# Editing a minibinder against a Haemophilus TusA family sulfurtransferase

The target is a sulfurtransferase of the TusA family from Haemophilus.

Target sequence: MQTYSLDLTGYRCPMPLLIAKQTFINCSKPSQFCLLLNIESYIDIKQLCKNLAIDILDESQNNQQIRMLLKVNR

Starting binder: GVKAELEIQEGGSPKTEKVVEIVREVLERSSSESLAQDILDLFRKNGFKNPFALYDPEYNELFFLVKDPDDEHLYILRIKLQ

Structure prediction before any mutation:
């Protein structure tokens, strides 16, 4: 199973959502993603995961950043 | 040509050097205006699947994603234009 690291903190809204969506829809085998995002993107990414039936395996917050471990394309 | 810094946003992969080589080739021969289309065309010509490029004018960088036709590995890069 492939694990990807995707650092979205270098982008401002709405770019994190657009990038995450495009990445996930192109994922064609079971994979994990470790996302790093600014807190303002959290709601959008969480909703995207719900819409795409992506499993959130873990999430943690450190100050203004959130780290999410996702399982995509079961 | 376009001057850029490349940042790879995926785990280790067997074709990373080839992907970087193709990106460097397109940067060398493209203009800023044609870069996004030229990168898509060159990766398609090299047999990669579903190339996607998105320009972020706020940071002057190109998000690039492409898929390996053999093992479906995703290659994800930030191309920071200078």

Every structure and binding outcome here comes from computation, not experiment.

## 1. Glu58→Met and Glu72→Ala

Carrying Glu58→Met and Glu72→Ala, the binder is predicted to be weaker than the incumbent, the best design so far, which for now is the starting one. Its loop residue Glu58 forms a salt bridge with target Arg12, whereas neutral methionine finds no lasting partner. In binder strand 4, Ala72 trades a hydrogen bond to target Ser28 for contact with Gln2 and Tyr4, and the binder shifts. The lost polar contacts plausibly explain the decline, and neither edit is kept.

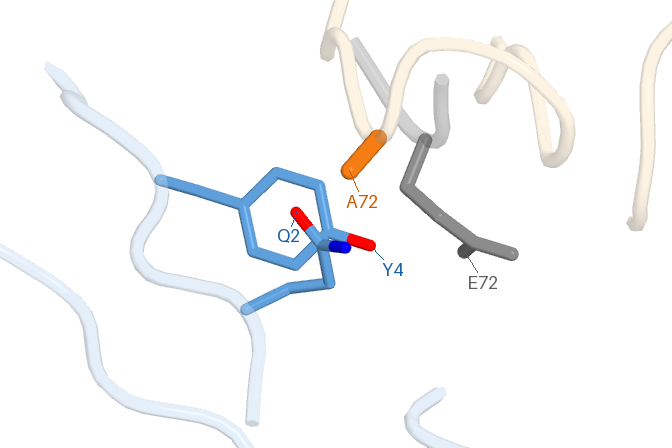
Glu72→Ala near target Gln2 and Tyr4, with the old binder laid onto the new pose, the old side chain gray, the new one orange and target residues blue. Dashes in these pictures mark polar contacts in a single prediction; the description keeps to bonds found in a majority of the models.

## 2. Phe52→Ala and His73→Asn

In the Phe52→Ala, His73→Asn variant, predicted recognition of the target is far poorer than the incumbent's. Ala52, in strand 2, still meets target Gln22, but Asn73, in strand 4, only grazes target Tyr4, where histidine lay against both Gln2 and Tyr4. The binder moves and its Glu58 salt bridge breaks. Removing both rings probably costs too much packing surface.

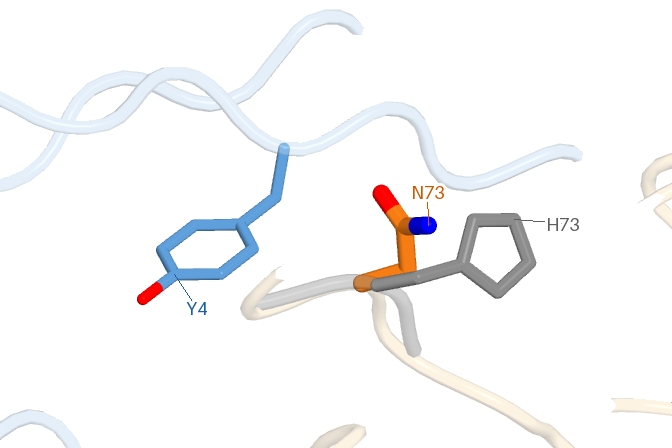
His73→Asn beside target Tyr4, with the old binder laid onto the new pose.

## 3. Phe52→Leu and Glu58→Met

According to the prediction, the Phe52→Leu, Glu58→Met variant binds far worse than the incumbent. Leucine keeps contact with target Gln22, but the salt bridge to target Arg12 goes, as does binder Asn50's hydrogen bond to target Asn26. The drop exceeds that of variant 1, hinting that leucine replaces the ring poorly, though the comparison does not isolate it.

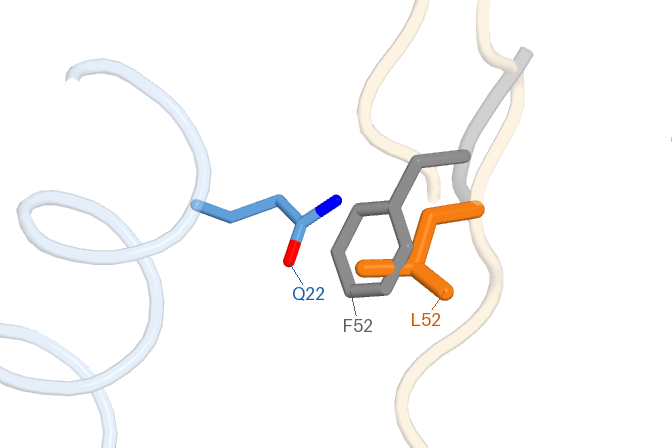
Phe52→Leu beside target Gln22.

## 4. Gly11→Tyr and Phe52→Ala

With Gly11→Tyr and Phe52→Ala, the modelled complex appears far less stable than the incumbent's. Binder Gly11 sits in a loop that skims target Gln2 and Thr3. The variant cannot be placed reliably, so its contacts are unknown. Tyrosine may crowd that loop, or the missing ring beside target Gln22 may be responsible.

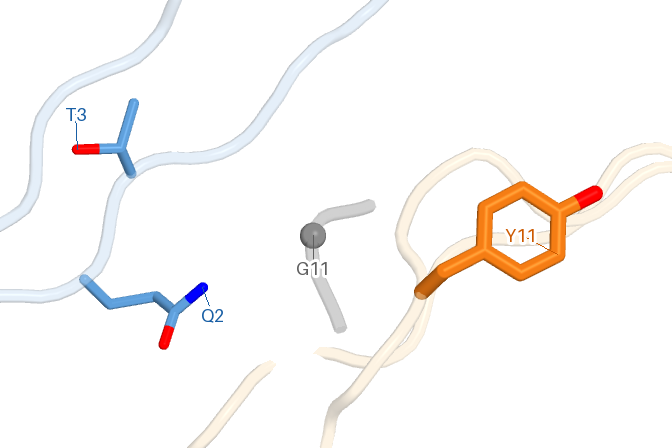
Gly11→Tyr near target Gln2 and Thr3, with the variant laid onto the earlier pose.

## 5. Gln9→Ser and Phe52→Leu

Carrying Gln9→Ser and Phe52→Leu, the binder is expected to be much weaker than the incumbent. Its loop residue Gln9 rests on target Leu6 and hydrogen-bonds to the backbone of Asp7. No dependable binding mode emerges for the variant. Serine may be too short to reach that backbone, but Phe52 is lost at the same time.

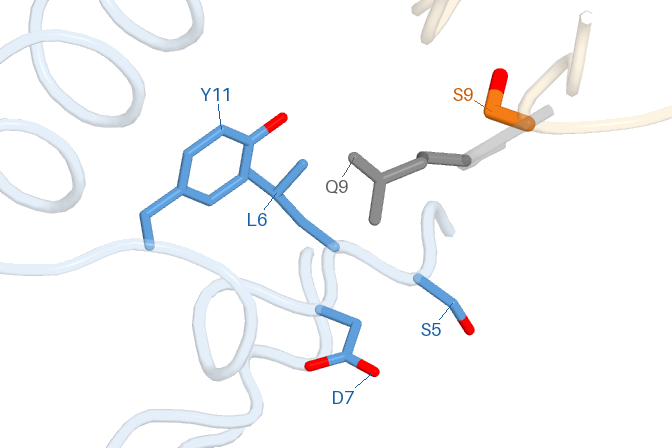
Gln9→Ser near target Ser5, Leu6, Asp7 and Tyr11, with the variant laid onto the earlier pose.

## 6. Leu65→Phe and His73→Ile

In the Leu65→Phe, His73→Ile variant, computed recognition falls far below the incumbent's. Binder Leu65, in strand 3, fits against Thr23 and Asn26 of the target helix. Phenylalanine could be too bulky there, and branched isoleucine may suit target Tyr4 less than a flat histidine does. The new pose is too uncertain to check either idea.

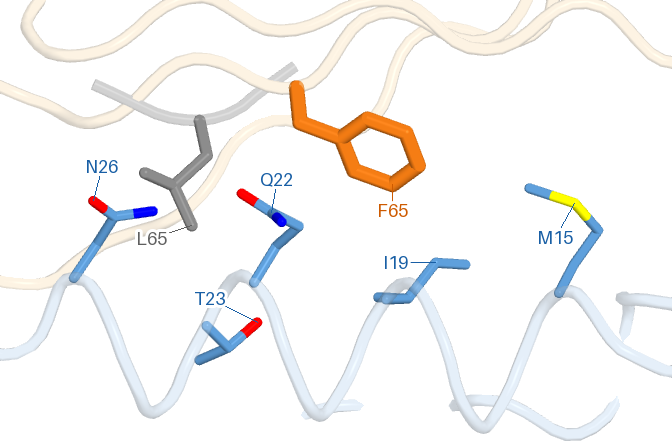
Leu65→Phe with target Met15, Ile19, Gln22, Thr23 and Asn26.

## 7. Phe52→Tyr and Asp71→Leu

The prediction has the Phe52→Tyr, Asp71→Leu variant binding far worse than the incumbent. Tyrosine adds a hydroxyl to the ring beside target Gln22. Binder Asp71 hydrogen-bonds to target Lys29 through its own backbone, which leucine could also do, so the aspartate may matter for loop shape. Without a trustworthy pose, that remains a guess.

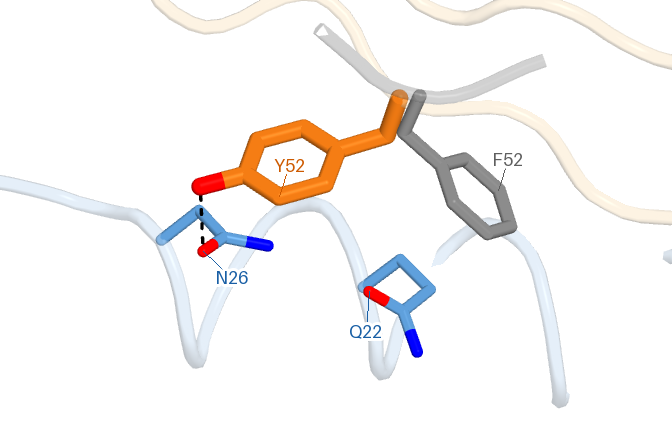
Phe52→Tyr near target Gln22 and Asn26.

## 8. Lys15→Ser and His73→Asn

With Lys15→Ser and His73→Asn, the predicted complex looks much less stable than the incumbent's. Binder loop position 15 makes no lasting target contact with either side chain. As in variant 2, Asn73 loses target Gln2 and only brushes Tyr4, and the binder repositions. The repeated pattern suggests that His73 helps seat strand 4, although an indirect effect of Ser15 is possible.

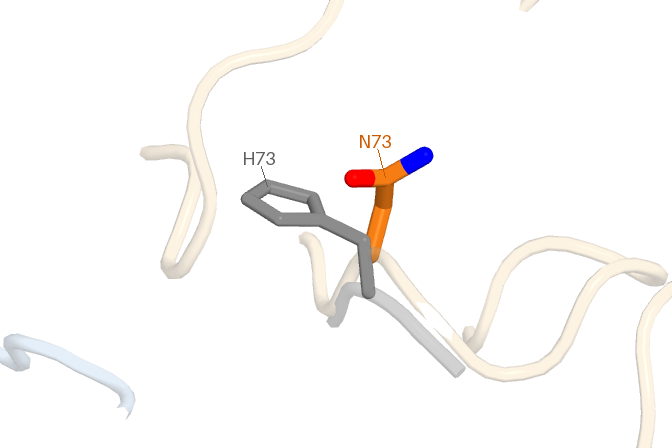
His73→Asn with the old binder laid onto the new pose and no target residue near enough to draw.

## 9. Phe52→Arg and Arg78→Lys

Carrying Phe52→Arg and Arg78→Lys, the binder is predicted to be far weaker than the incumbent. Its Arg78, in strand 4, lies against target Tyr11 and hydrogen-bonds to it. Lysine keeps the charge but lacks the flat guanidinium group, while Arg52 swaps a rigid ring for a flexible cation. Either could hurt, and the model settles on no clear arrangement.

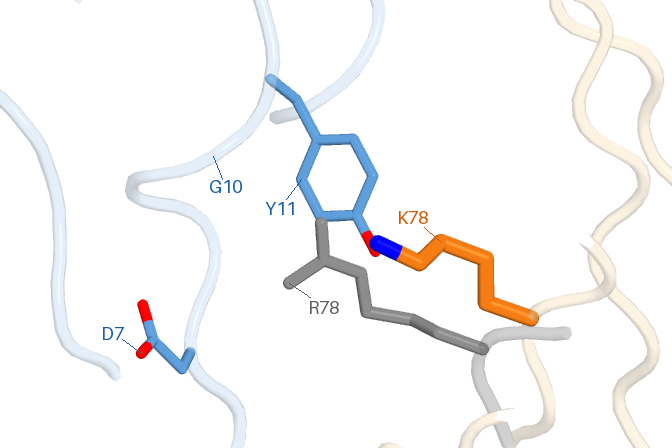
Arg78→Lys near target Asp7, Gly10 and Tyr11.

## 10. Tyr55→Phe and Leu65→Pro

In the Tyr55→Phe, Leu65→Pro variant, modelled recognition is far poorer than the incumbent's. The docking is unresolved. Binder Tyr55, in strand 2, has no persistent target contact to lose, so proline is the likelier culprit: it removes the leucine facing target Thr23 and Asn26 and lacks the backbone NH used in strand pairing.

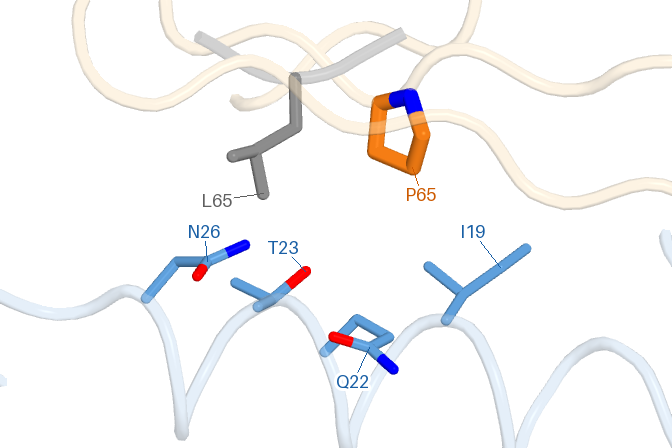
Leu65→Pro with target Ile19, Gln22, Thr23 and Asn26.

## 11. Asp56→Ala and Phe63→Met

According to the prediction, the Asp56→Ala, Phe63→Met variant binds worse than the incumbent. In strand 2, Asp56 contacts target Met15, whereas Ala56 meets Tyr11. In strand 3, Met63 retains phenylalanine's contact with target Ile19 and adds Tyr11. Further contacts appear elsewhere, so the contacts do not readily explain the decline.

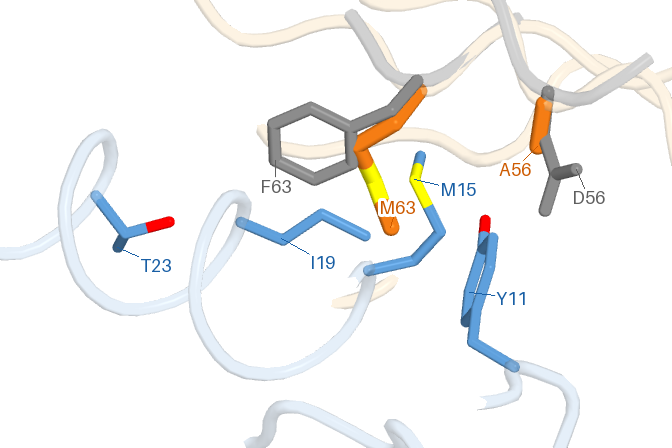
Phe63→Met and Asp56→Ala with target Tyr11, Met15, Ile19 and Thr23.

## 12. Glu58→Pro and Leu65→Lys

With Glu58→Pro and Leu65→Lys, the computed complex appears far less stable than the incumbent's. Its geometry is unreliable, but chemistry suggests causes. Proline cannot form a salt bridge with target Arg12, and lysine brings a charge to the site against target Thr23 and Asn26, where shedding water could be costly.

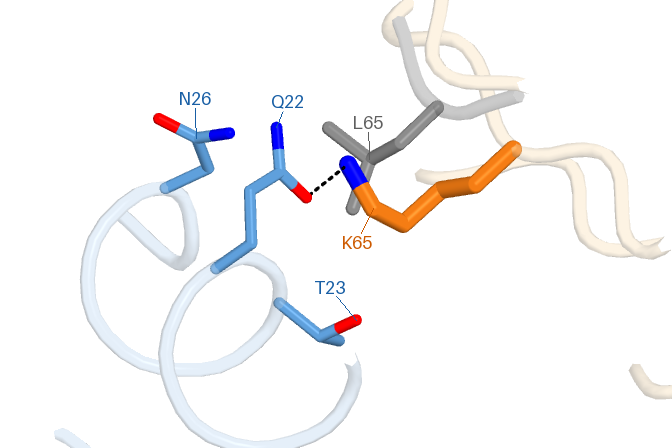
Leu65→Lys near target Gln22, Thr23 and Asn26.

## 13. Phe63→Ser and Leu74→Val

Carrying Phe63→Ser and Leu74→Val, the binder is expected to be much weaker than the incumbent. Leu74, in strand 4, nestles among target Tyr4, Asn26 and Cys27, and its backbone hydrogen-bonds to Tyr4. Valine merely skims target Leu6 and Thr23, while Ser63 lets go of Ile19. The binder slides, and its Leu65 leaves the target helix. The smaller side chains probably underfill this part of the interface.

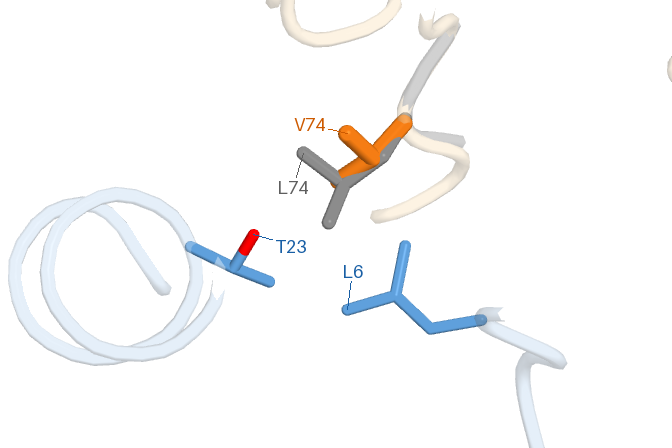
Leu74→Val near target Leu6 and Thr23, with the old binder laid onto the new pose.

## 14. Gly11→Ser and Ile39→Leu

In the Gly11→Ser, Ile39→Leu variant, predicted recognition is better than the incumbent's. The contacts do not explain why: Ser11 gives up glycine's faint touch on target Gln2 and Thr3, and position 39, in binder helix 2, has no sustained contact before or after. A stiffer loop or better internal packing might help. Both edits carry forward in the new incumbent.

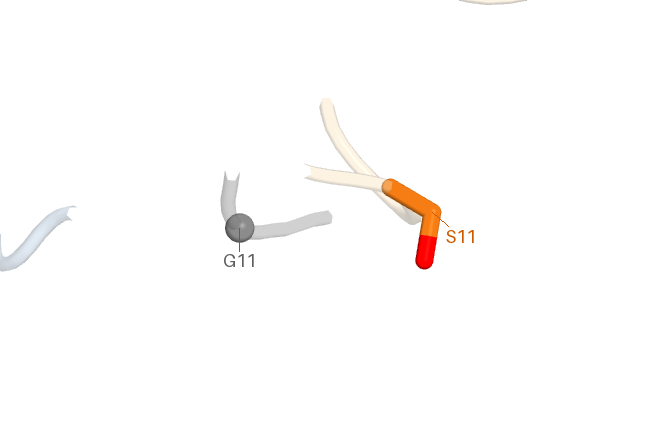
Gly11→Ser with the old binder laid onto the new pose and no target residue near enough to draw.

## 15. Glu58→Arg and Leu65→Val

The prediction has the Glu58→Arg, Leu65→Val variant binding far worse than the new incumbent. Arg58 hardly reaches target Arg12, the salt bridge is gone, and Val65 loses leucine's hold on target Thr23 and Asn26. Charge repulsion and shorter reach are both reasonable explanations.

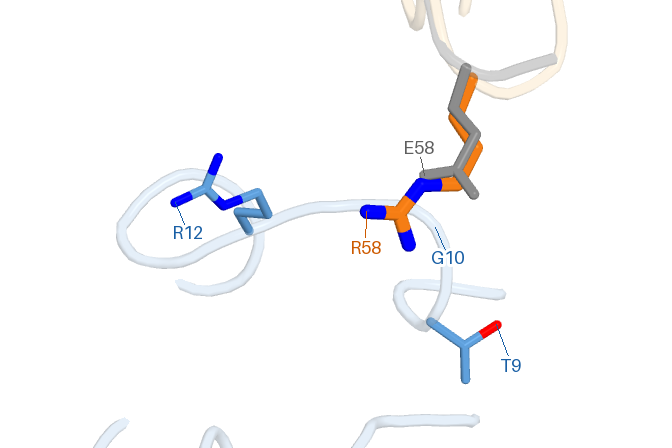
Glu58→Arg near target Thr9, Gly10 and Arg12, with the old binder laid onto the new pose.

## 16. Phe52→Tyr and Ile76→Thr

With Phe52→Tyr and Ile76→Thr, the modelled complex appears less stable than the incumbent's. Tyr52 still lies against target Gln22. In strand 4, Ile76 lightly touches target Leu6 and Thr23, and threonine brushes only Leu6. The contacts change little, so added polarity at either site may be the cost. Tyr52 is compatible with a defined pose here, which casts some suspicion on Asp71→Leu in variant 7.

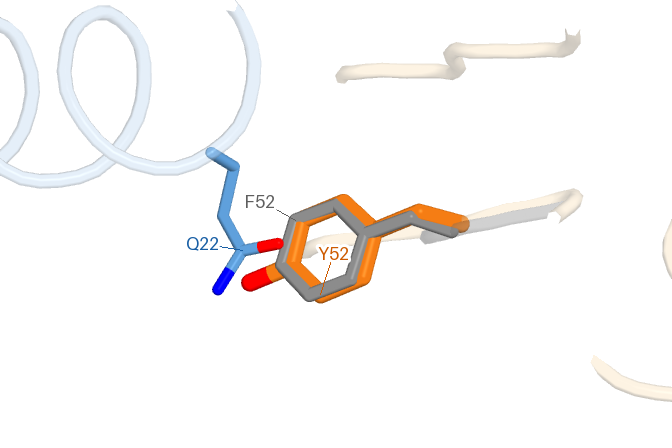
Phe52→Tyr beside target Gln22.

## 17. Gln9→Tyr and Glu61→Lys

Carrying Gln9→Tyr and Glu61→Lys, the binder is predicted to be stronger than the incumbent. Tyr9 preserves the hydrogen bond to the backbone of target Asp7 and adds packing against Leu6 and Asp7. In strand 3, Glu61 only grazes target Tyr11, whereas Lys61 lies against it and hydrogen-bonds to the backbone of Gly10. Binder Asp56 also gains contact with that tyrosine, though binder Arg78 loses its hydrogen bond to it.

A ring offers more packing surface, and lysine can donate a hydrogen bond to a backbone carbonyl as glutamate cannot, so either edit could contribute. Both join the incumbent.

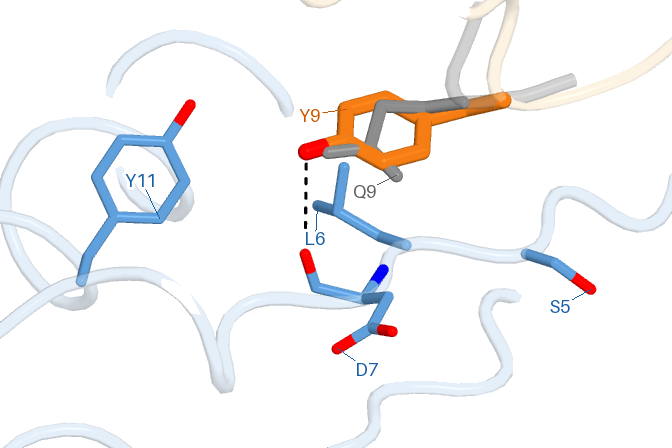
Gln9→Tyr with target Ser5, Leu6, Asp7 and Tyr11.

## 18. Glu58→Arg and Lys67→Phe

In the Glu58→Arg, Lys67→Phe variant, computed recognition is far poorer than the incumbent's. Binder Lys67, in strand 3, hydrogen-bonds to target Ser28 and the backbone of Asn26, which a phenyl ring cannot do. Arg58 would again face a like charge in target Arg12. Both explanations are inferences, since the variant has no well-defined placement.

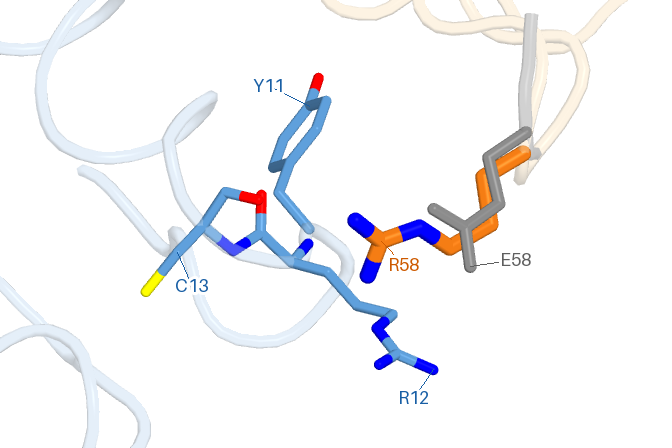
Glu58→Arg near target Tyr11, Arg12 and Cys13, with the variant laid onto the earlier pose.

## 19. Lys67→Phe and Asp71→Gly

According to the prediction, the Lys67→Phe, Asp71→Gly variant binds far worse than the incumbent. Phe67 exchanges lysine's hydrogen bonds for packing against target Tyr4 and Cys27, and the backbone at binder position 71 switches from target Lys29 to Tyr4. The binder reorients, and its Tyr9 loses both target Leu6 and the hydrogen bond to Asp7. The new packing apparently cannot repay those losses.

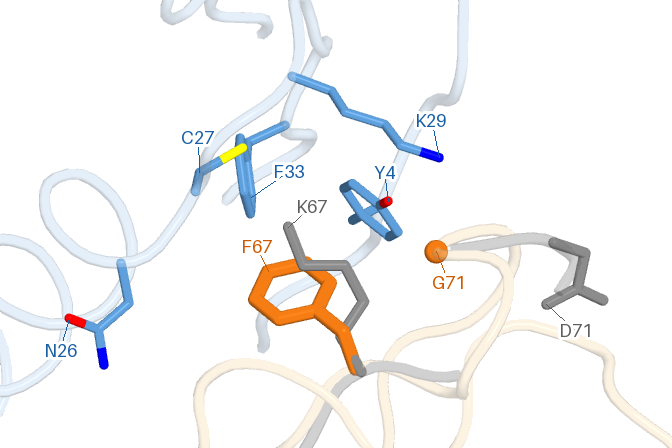
Lys67→Phe and Asp71→Gly near target Tyr4, Asn26, Cys27, Lys29 and Phe33, with the old binder laid onto the new pose.

## What this target wants from a binder

The best predicted design is variant 17, which differs from the start by Gln9→Tyr, Gly11→Ser, Ile39→Leu and Glu61→Lys.

Final binder: GVKAELEIYESGSPKTEKVVEIVREVLERSSSESLAQDLLDLFRKNGFKNPFALYDPEYNKLFFLVKDPDDEHLYILRIKLQ

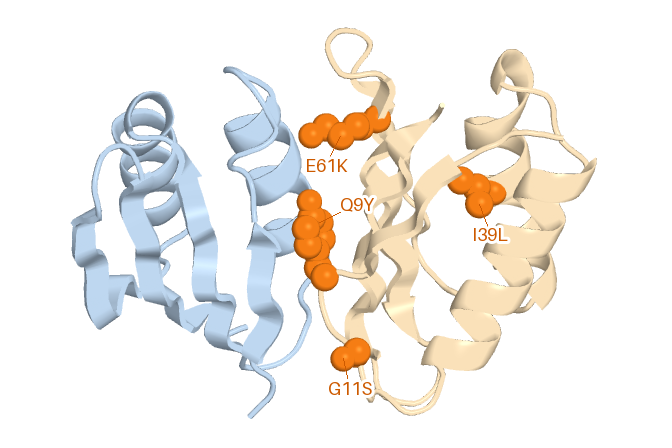
The final complex, with the target pale blue, the binder pale orange and side chains that differ from the start as orange spheres.

Every edit comes paired with another, so preferences at single positions are inferred. The predictions favor a sheet that lays sizeable nonpolar side chains across the target helix: binder Phe52 on Gln22, Leu54 on Met15 and Leu18, Phe63 on Ile19, and Leu65 on Thr23 and Asn26. Alongside them, binder His73 and Leu74 hold target Tyr4.

Around this core, they favor matched polar groups: acidic Glu58 opposite target Arg12, and Lys67 as a donor to target Asn26 and Ser28. Binder Tyr9 and Lys61 are favored together, each combining packing with a hydrogen bond to the target backbone, at Asp7 and Gly10 respectively. Binder Ser11 and Leu39 also help as a pair, for reasons the contacts do not reveal.

The predictions argue against shrinking the core side chains, replacing Phe52 or His73, putting bulk, charge or proline at position 65, removing or reversing the charge at 58, and trading Lys67 for a ring. Extra contacts elsewhere do not rescue variants that give up these features.